Side-chain substitutions in a minibinder against a grass agglutinin domain-containing protein

The target, an agglutinin domain-containing protein from Poaceae (possibly a single domain of it): DVSEQKQLPTYLAFKGDNGQFLGAKIVEGYNYLEYSQTDIGDPSVLHKIFANKDGVVRIKSNYFDRFWRRSPNWIWADSSDTTHNNLDTLFKVTTGPDFIALQNLGNNNFCKRLTTEGKTSCLNAGIASITVEARMQCYEPVVS

The starting binder, 84 residues long: VSEIEFIYRVLAGISEEEFDEILDRLFEDDDQKEYFRNEVLDFLEDVAETNGGIPTEEQLKEFDFIMSFNDELEEEIKKAAAAQ

This is the structural model for those sequences.
């Protein structure tokens, strides 16, 4: 019963409502996270999870070797600053029956897939509720 | 003295080498070791710069939050102190 596990697996890939995996992608010189990968084996889709017992996480893009952070609503994977007072790198996990949602503690918004401003299907902490675009499916790659 | 303050005092009193040895015992993954190393060293520096090495109650809550990211870290620190 996976609902009784204490925390998320150490390595995850996330699939969005568009059926694509969340991958590291440089867009206009910035480290965006974009739901545009179809292959779970792509190195850009592997994320490392640092979780506490209360469902608060920090997430590191393995590809960029940098933590996710809010800026100011786009989520970029460009941070090496995980000090305790940097709320922009902290996310609260909400678990649904077949998805999770991530709420950024810096602005208390849920992360959703968003297409705007020339960015296609990028991760954005801009919604106050768990809409369809904010739901992520987790996949656990085999890591040894 | 609370348990979290005791853990703080042990960490503040050991060398960085001793702390690295604790991390090496807990983690094979360099990212996990670096995460906790940076979090703890940043916290110790913050306390030293603001309070001369004596954490306030709020700082102890922050330290407890840092330590909450691994279930075994507090116990390994206590083991290191007992080996003195």
């Amino acid at each position: 019963d996976v609902s009784e596990q204490k925390q998320l697996p150490t390595y995850l890939a996330f699939k969005g409502d568009n059926g694509q995996f969340l991958g590291a992608k440089i867009v206009e010189g910035y480290n965006y996270l974009e739901y545009s990968q179809t292959d779970i084996g792509d190195p850009s889709v592997l994320h490392k999870i640092f979780a506490n017992k209360d469902g608060v996480v920090r997430i590191k893009s393995n590809y960029f070797d940098r933590f996710w952070r809010r800026s100011p609503n786009w989520i970029w994977a460009d941070s090496s600053d995980t000090t305790h007072n940097n709320l922009d790198t902290l996310f609260k996990v909400t678990t649904g029956p077949d998805f999770i949602a991530l709420q950024n503690l810096g602005n208390n918004n849920f992360c959703k897939r968003l297409t705007t401003e020339g960015k296609t299907s990028c991760l954005n902490a801009g919604i106050a509720s768990i809409t369809v675009e904010a739901r992520m499916q987790c996949y656990e790659p085999v890591v040894s | 003295v609370s348990e979290i303050e005791f853990i703080y005092r042990v960490l503040a009193g050991i060398s960085e080498e001793e702390f690295d040895e604790i991390l090496d015992r807990l983690f094979e993954d360099d990212d996990q070791k670096e995460y906790f190393r940076n979090e703890v060293l940043d916290f110790l520096e913050d306390v030293a710069e603001t309070n001369g090495g004596i954490p306030t109650e709020e700082q102890l809550k922050e330290f407890d939050f840092i330590m909450s990211f691994n279930d075994e870290l507090e116990e390994e620190i206590k083991k290191a102190a007992a080996a003195q």

The site is a patch of target strands and neighboring loops. It offers positive charges (Lys48, Arg58, Lys60), nonpolar surface (Phe50, Val56, Phe67, Leu90) and a polar loop (Thr82, Thr83, His84). The binder meets it mainly with its third and fourth helices. Every structure and outcome described here is computed rather than measured. Each step modifies the incumbent, the best design so far, and is compared with it.

Step 1. Binder Ile66 changes to Arg and Phe69 to Asn. Ile66 rests against target His84, while Phe69 covers target Phe50, Ala51, Asn52 and Val56. Bearing both substitutions, the binder is predicted to bind less strongly. Its Arg66 still reaches His84, but Asn69 finds no lasting partner and the pose shifts. Losing the ring is a plausible cause, though the two effects cannot be separated.

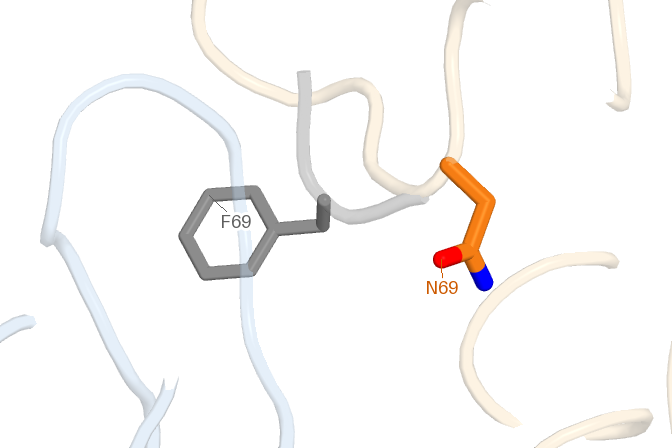
Phe69 to Asn, with the old binder laid onto the new pose; close-ups show the old side chain in gray, the new one in orange and any nearby target residues in blue. Dashes in these pictures mark polar contacts in a single prediction; the text goes by what most predictions agree on, which may be fewer bonds.

Step 2. Binder Ser68, which hydrogen-bonds to target Asn52, changes to Tyr. If this substitution is built in, the target is expected to find the binder a looser partner. No reliable binding arrangement emerges. A bulky ring may not fit where a small hydroxyl side chain does.

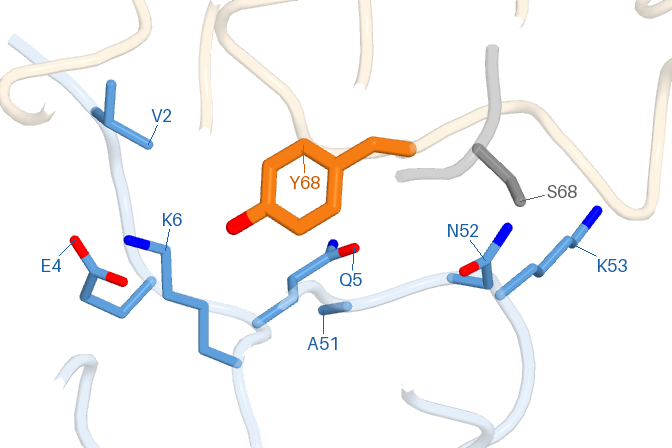
Ser68 to Tyr, with target residues including Ala51, Asn52 and Lys53.

Step 3. Binder Asp29, a loop residue forming a salt bridge with target Lys48, changes to Thr. With this substitution, the modelled association seems to deteriorate. Thr29 holds no persistent contact, and binder Asp31 loses its salt bridge to target Lys60 while gaining a hydrogen bond to target Tyr11. Negative charge probably helps secure this end of the interface.

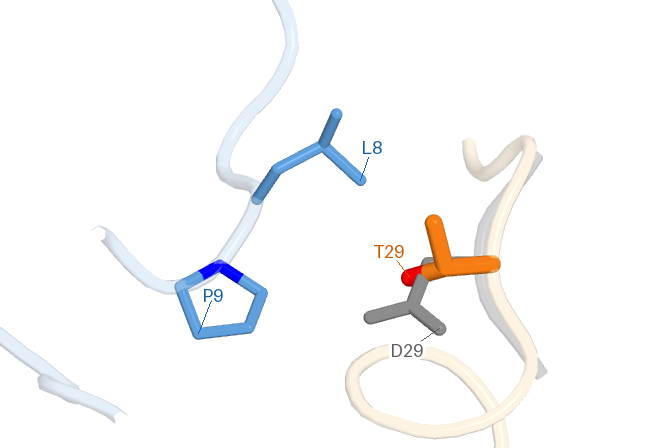
Asp29 to Thr near target Leu8 and Pro9, with the old binder laid onto the new pose.

Step 4. Binder Tyr35 changes to His and Phe69 to Gln. Tyr35 lies against target Phe50, Arg58, Phe67 and Thr82 and hydrogen-bonds to Arg58; Phe69 covers the target patch from Phe50 to Val56. The predicted verdict is a large loss. The complex has no trustworthy pose. Two large rings give way to smaller, more polar groups, and either change could be responsible.

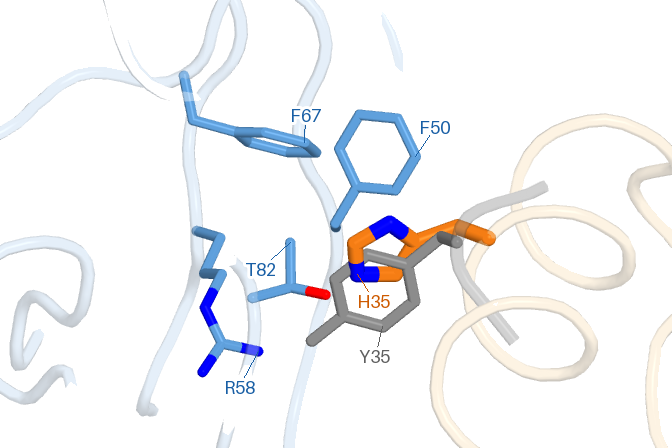
Tyr35 to His, with target Phe50, Arg58, Phe67 and Thr82.

Step 5. Binder Glu39 changes to Lys. The glutamate forms a salt bridge with target Arg58 and hydrogen-bonds to target Thr82 and the Thr83 backbone. With Lys39 in place, the binder is predicted to fall far below the incumbent. Its placement becomes uncertain, probably because a positive charge is unwelcome beside Arg58.

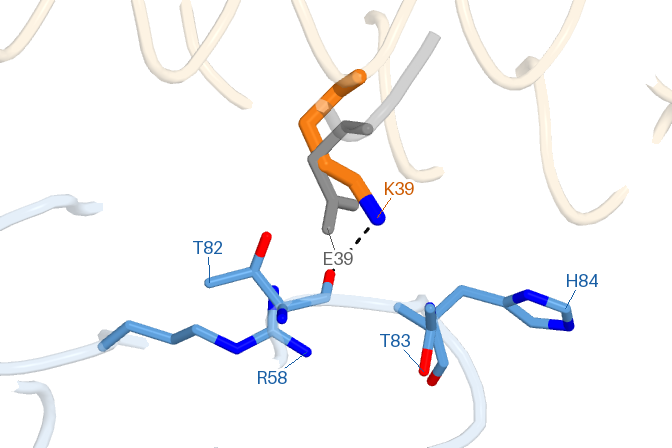
Glu39 to Lys, with target Arg58, Thr82, Thr83 and His84.

Step 6. Binder Tyr35, seated among target Phe50, Arg58, Phe67 and Thr82, changes to Trp. Bearing this substitution, the binder is predicted to bind less strongly. No dependable pose is found. Tryptophan is still aromatic, but it may be too broad here, and it lacks the hydroxyl that tyrosine can offer Arg58.

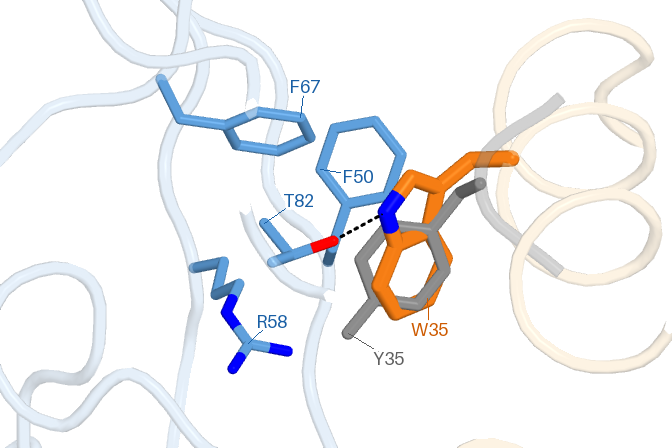
Tyr35 to Trp, with target Phe50, Arg58, Phe67 and Thr82.

Step 7. Binder Asp31 changes to Glu. The aspartate forms salt bridges with target Lys48 and Lys60 and sits near the like charge of target Asp65. If Glu31 is introduced, the target is expected to find the binder a much looser partner. The docking is unresolved, so contacts offer no explanation. One possibility is that the longer side chain carries its charge too near target Asp65.

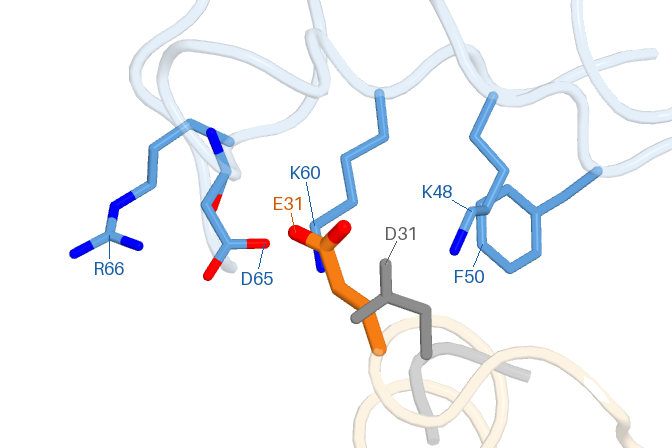
Asp31 to Glu, laid onto the earlier design's pose, with target residues including Lys48, Lys60 and Asp65.

Step 8. Binder Gln32, which leans on target Phe50, changes to Asp. With this substitution, the modelled association seems to improve greatly, and the variant becomes the incumbent. Asp32 takes over from binder Asp31 in a salt bridge with target Lys48, and binder Asp29 gains a hydrogen bond to target Tyr11. The acidic cluster may now be better arranged around the target's lysines.

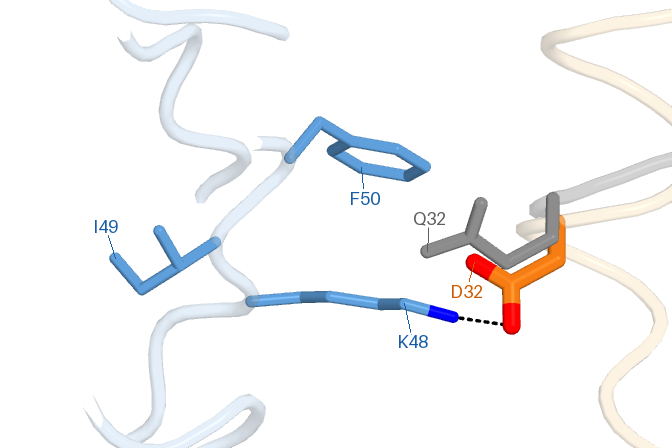
Gln32 to Asp, with target Lys48, Ile49 and Phe50.

Step 9. Binder Glu62, which touches and hydrogen-bonds to target His84, changes to Asn. The predicted verdict is roughly neutral, so the incumbent stays. Asn62 makes the same kinds of contact with His84, suggesting that this position does not need a charge.

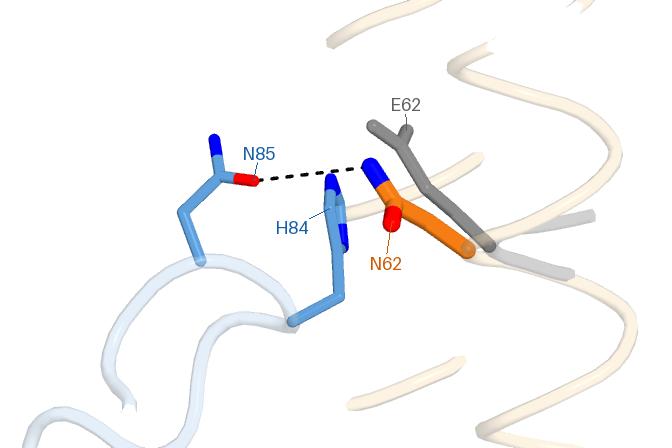
Glu62 to Asn, with target His84 and Asn85.

Step 10. Binder Asp31 changes to Gln. The aspartate now rests on target Lys48 and pairs with target Lys60, still close to target Asp65. With Gln31 in place, the binder is predicted to roughly match the incumbent, which is retained. The amide keeps the Lys48 contact and hydrogen-bonds to target Tyr11, Lys60 and Asn62. These bonds, and relief from charge repulsion, may offset the lost salt bridge. Gln is about as long as Glu, so length alone is unlikely to explain step 7, although that step used an earlier incumbent.

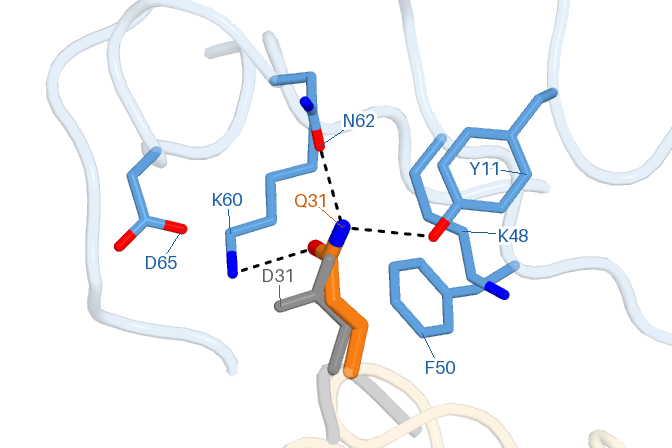
Asp31 to Gln, with target residues including Tyr11, Lys48, Lys60 and Asn62.

Step 11. Binder Phe69, lying across target Phe50, Ala51, Asn52 and Val56, changes to Val. Bearing this substitution, the binder is predicted to bind much less strongly. It settles into no clear pose. Valine is nonpolar but probably too short to cover this patch.

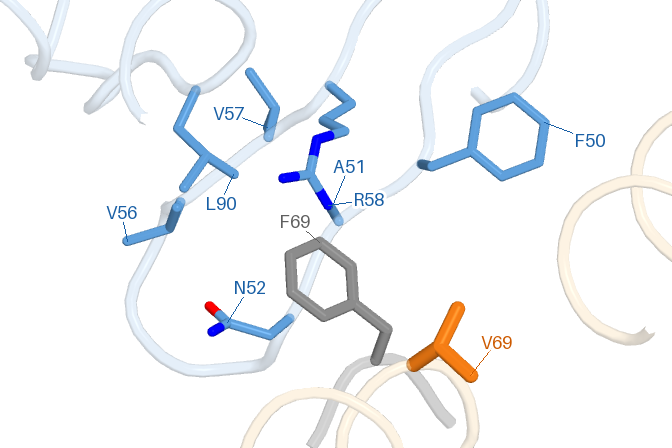
Phe69 to Val, laid onto the earlier design's pose, with target residues including Phe50, Ala51, Asn52 and Val56.

Step 12. Binder Phe69, on that same target patch, changes to Leu. If Leu69 is introduced, the target is expected to find the binder a much looser partner. Again the placement is unreliable. Since a larger aliphatic group also falls short, the site appears to favor the broad, flat face of a ring.

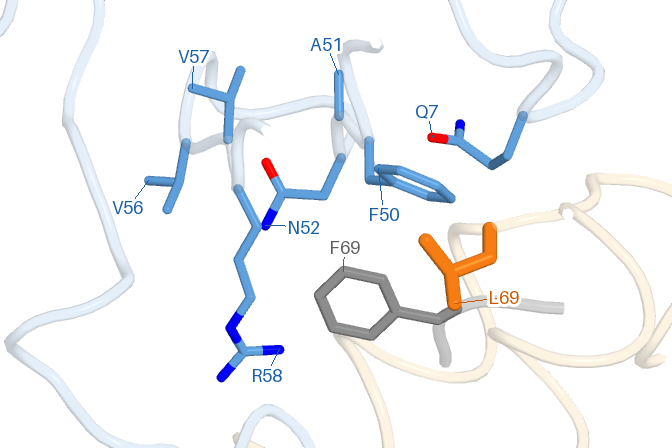
Phe69 to Leu, with target residues including Phe50, Ala51, Asn52 and Val56.

Step 13. Binder Asp32 changes to Tyr and Glu62 to Ala. Asp32 pairs with target Lys48, and Glu62 touches and hydrogen-bonds to target His84. With both substitutions, the modelled association seems to improve, and both pass into the new incumbent. Tyr32 lies against target Pro9, Lys48 and Phe50 and hydrogen-bonds to the backbone of target Thr10 and Ile49. Ala62 still touches His84, and binder Asp24, Leu26 and Phe27 pick up contacts with target Lys6 and Gln7. The ring may more than replace the salt bridge, but neither substitution is tested alone.

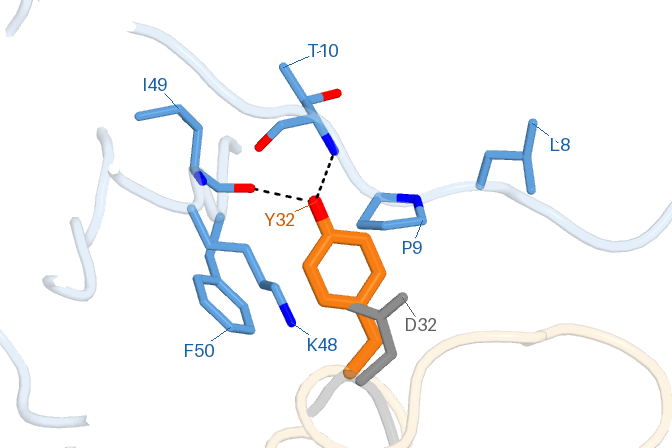
Asp32 to Tyr, with target residues including Pro9, Thr10, Lys48, Ile49 and Phe50.

Step 14. Binder Ala62, against target His84, changes to Thr, and Phe69, against target Phe50, Ala51 and Asn52, changes to Ser. The predicted verdict is a large loss. Thr62 keeps the His84 contact, but Ser69 only grazes Ala51 and Asn52. The pose shifts, and the contacts with target Lys6 and Gln7 vanish. Steps 11 and 12 make the missing ring the likelier cause.

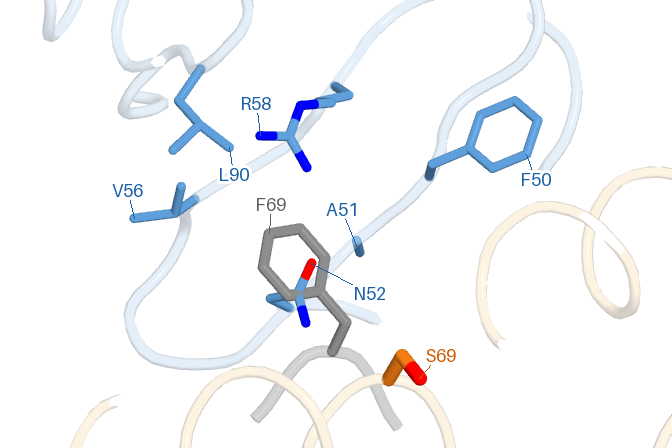
Phe69 to Ser, with target residues including Phe50, Ala51 and Asn52.

Step 15. Binder Glu39 changes to Leu. In this incumbent the glutamate touches and hydrogen-bonds to target Thr82, without its original salt bridge. With Leu39 in place, the binder is predicted to outperform the incumbent and replaces it. Leu39 and binder Phe43 now press against target His84, binder Asp42 meets target Thr83, and binder Asp31 meets target Phe50, although the contacts with target Lys6 and Gln7 are lost. Nonpolar packing around the histidine ring probably accounts for the gain. This suggests that the trouble in step 5 comes from adding a positive charge more than from removing a negative one.

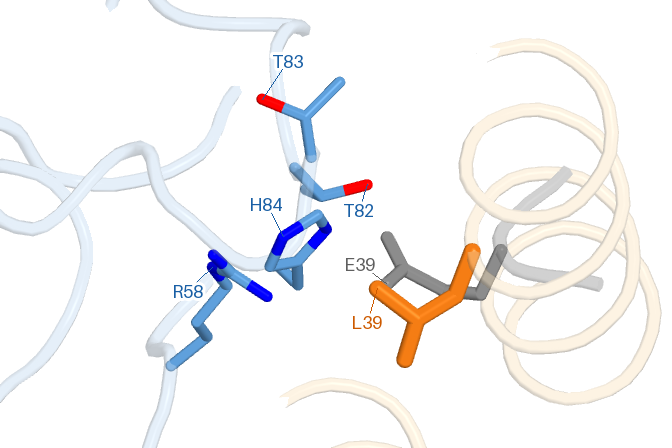
Glu39 to Leu, with target Arg58, Thr82, Thr83 and His84.

Step 16. Binder Tyr35, still among target Phe50, Phe67 and Thr82 and hydrogen-bonded to target Arg58, changes to Met. Bearing this substitution, the binder is predicted to bind much less strongly. Met35 retains the first three partners but loses Arg58, and binder Phe69 slips off target Phe50. Together with step 6, this suggests that the site wants tyrosine's particular combination of ring size and hydroxyl.

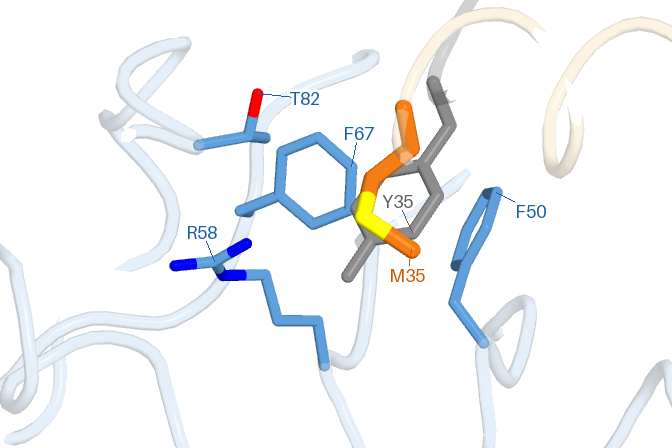
Tyr35 to Met, with target Phe50, Arg58, Phe67 and Thr82.

Step 17. Binder Phe65, which sits on target Val56 and Leu90, changes to Leu. If Leu65 is introduced, the target is expected to find the binder a much looser partner. The leucine only brushes target Asn52 and Leu90, and binder Leu39 leaves target His84. A new salt bridge from binder Asp71 to target Lys53 does not appear to make up for the poorer packing.

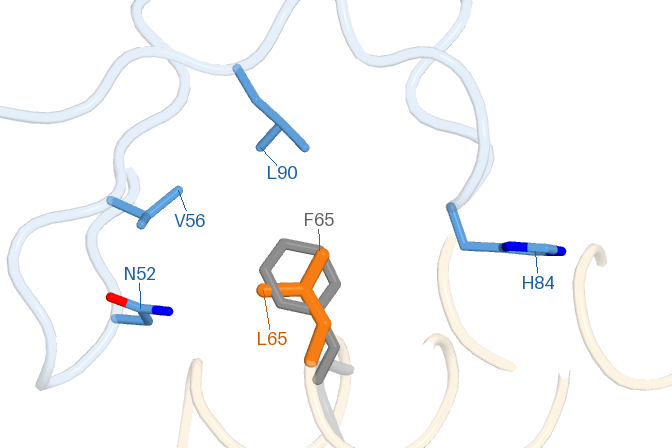
Phe65 to Leu, with target Asn52, Val56, His84 and Leu90.

Step 18. Binder Phe65, on target Val56 and Leu90, changes to Tyr. With this substitution, the modelled association seems to deteriorate sharply. Tyr65 meets target Asn52 and Val56 but loses Leu90, and binder Phe69 loses target Phe50, although binder Asp71 again pairs with target Lys53. The added hydroxyl probably suits this nonpolar spot poorly and displaces the ring.

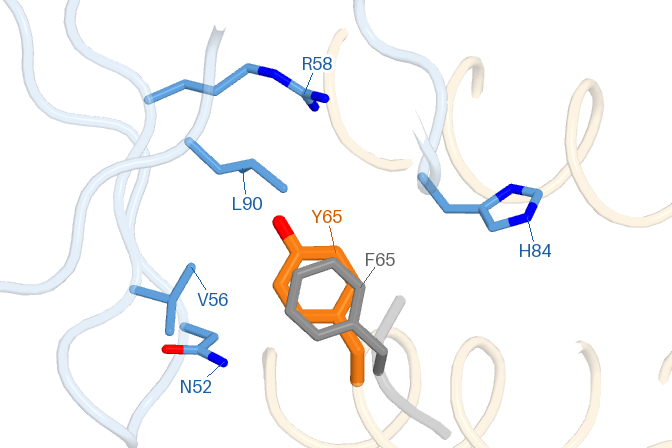
Phe65 to Tyr, with target residues including Asn52, Val56 and Leu90.

The best design is the incumbent from step 15, which carries Gln32 to Tyr, Glu39 to Leu and Glu62 to Ala. It is predicted to bind far better than the starting binder, and its interface is modelled with confidence.

Its sequence: VSEIEFIYRVLAGISEEEFDEILDRLFEDDDYKEYFRNLVLDFLEDVAETNGGIPTEEQLKAFDFIMSFNDELEEEIKKAAAAQ

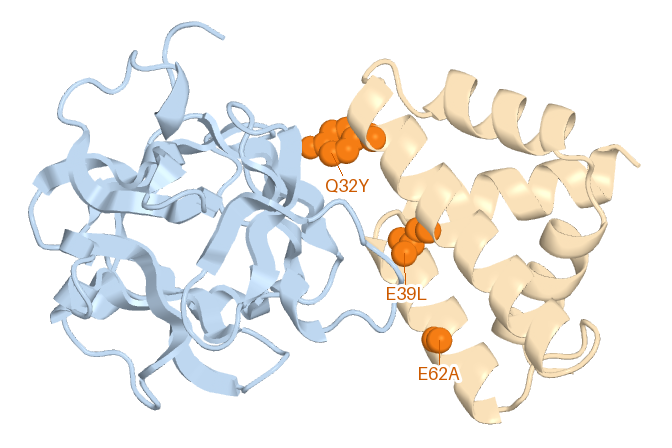
The final complex, with the target in pale blue, the binder in pale orange and the side chains that differ from the start as orange spheres.

For this target, the predictions favor an interface carried by three binder rings: Tyr35 against target Phe50, Arg58 and Phe67, Phe65 on target Val56 and Leu90, and Phe69 across target Phe50, Ala51 and Asn52. Every replacement tried at these positions fares worse, even another aromatic residue at 35 or 65.

Near target Lys48 and Lys60, the predictions favor an acid at binder position 29 and Asp or Gln at 31. Binder position 32 does well with Asp, which pairs with Lys48, or, alongside Ala62, with Tyr, which touches target Phe50 and bonds to the target backbone. Around target His84, they favor nonpolar Leu at binder position 39, supported by Phe43 and Ile66, while binder position 62 needs no charge. Small, polar Ser suits binder position 68 beside target Asn52.

The changes to avoid, by these predictions, are shrinking or reshaping the three rings, removing the acid at binder position 29, and placing Glu at 31, a positive charge at 39 or a bulky ring at 68.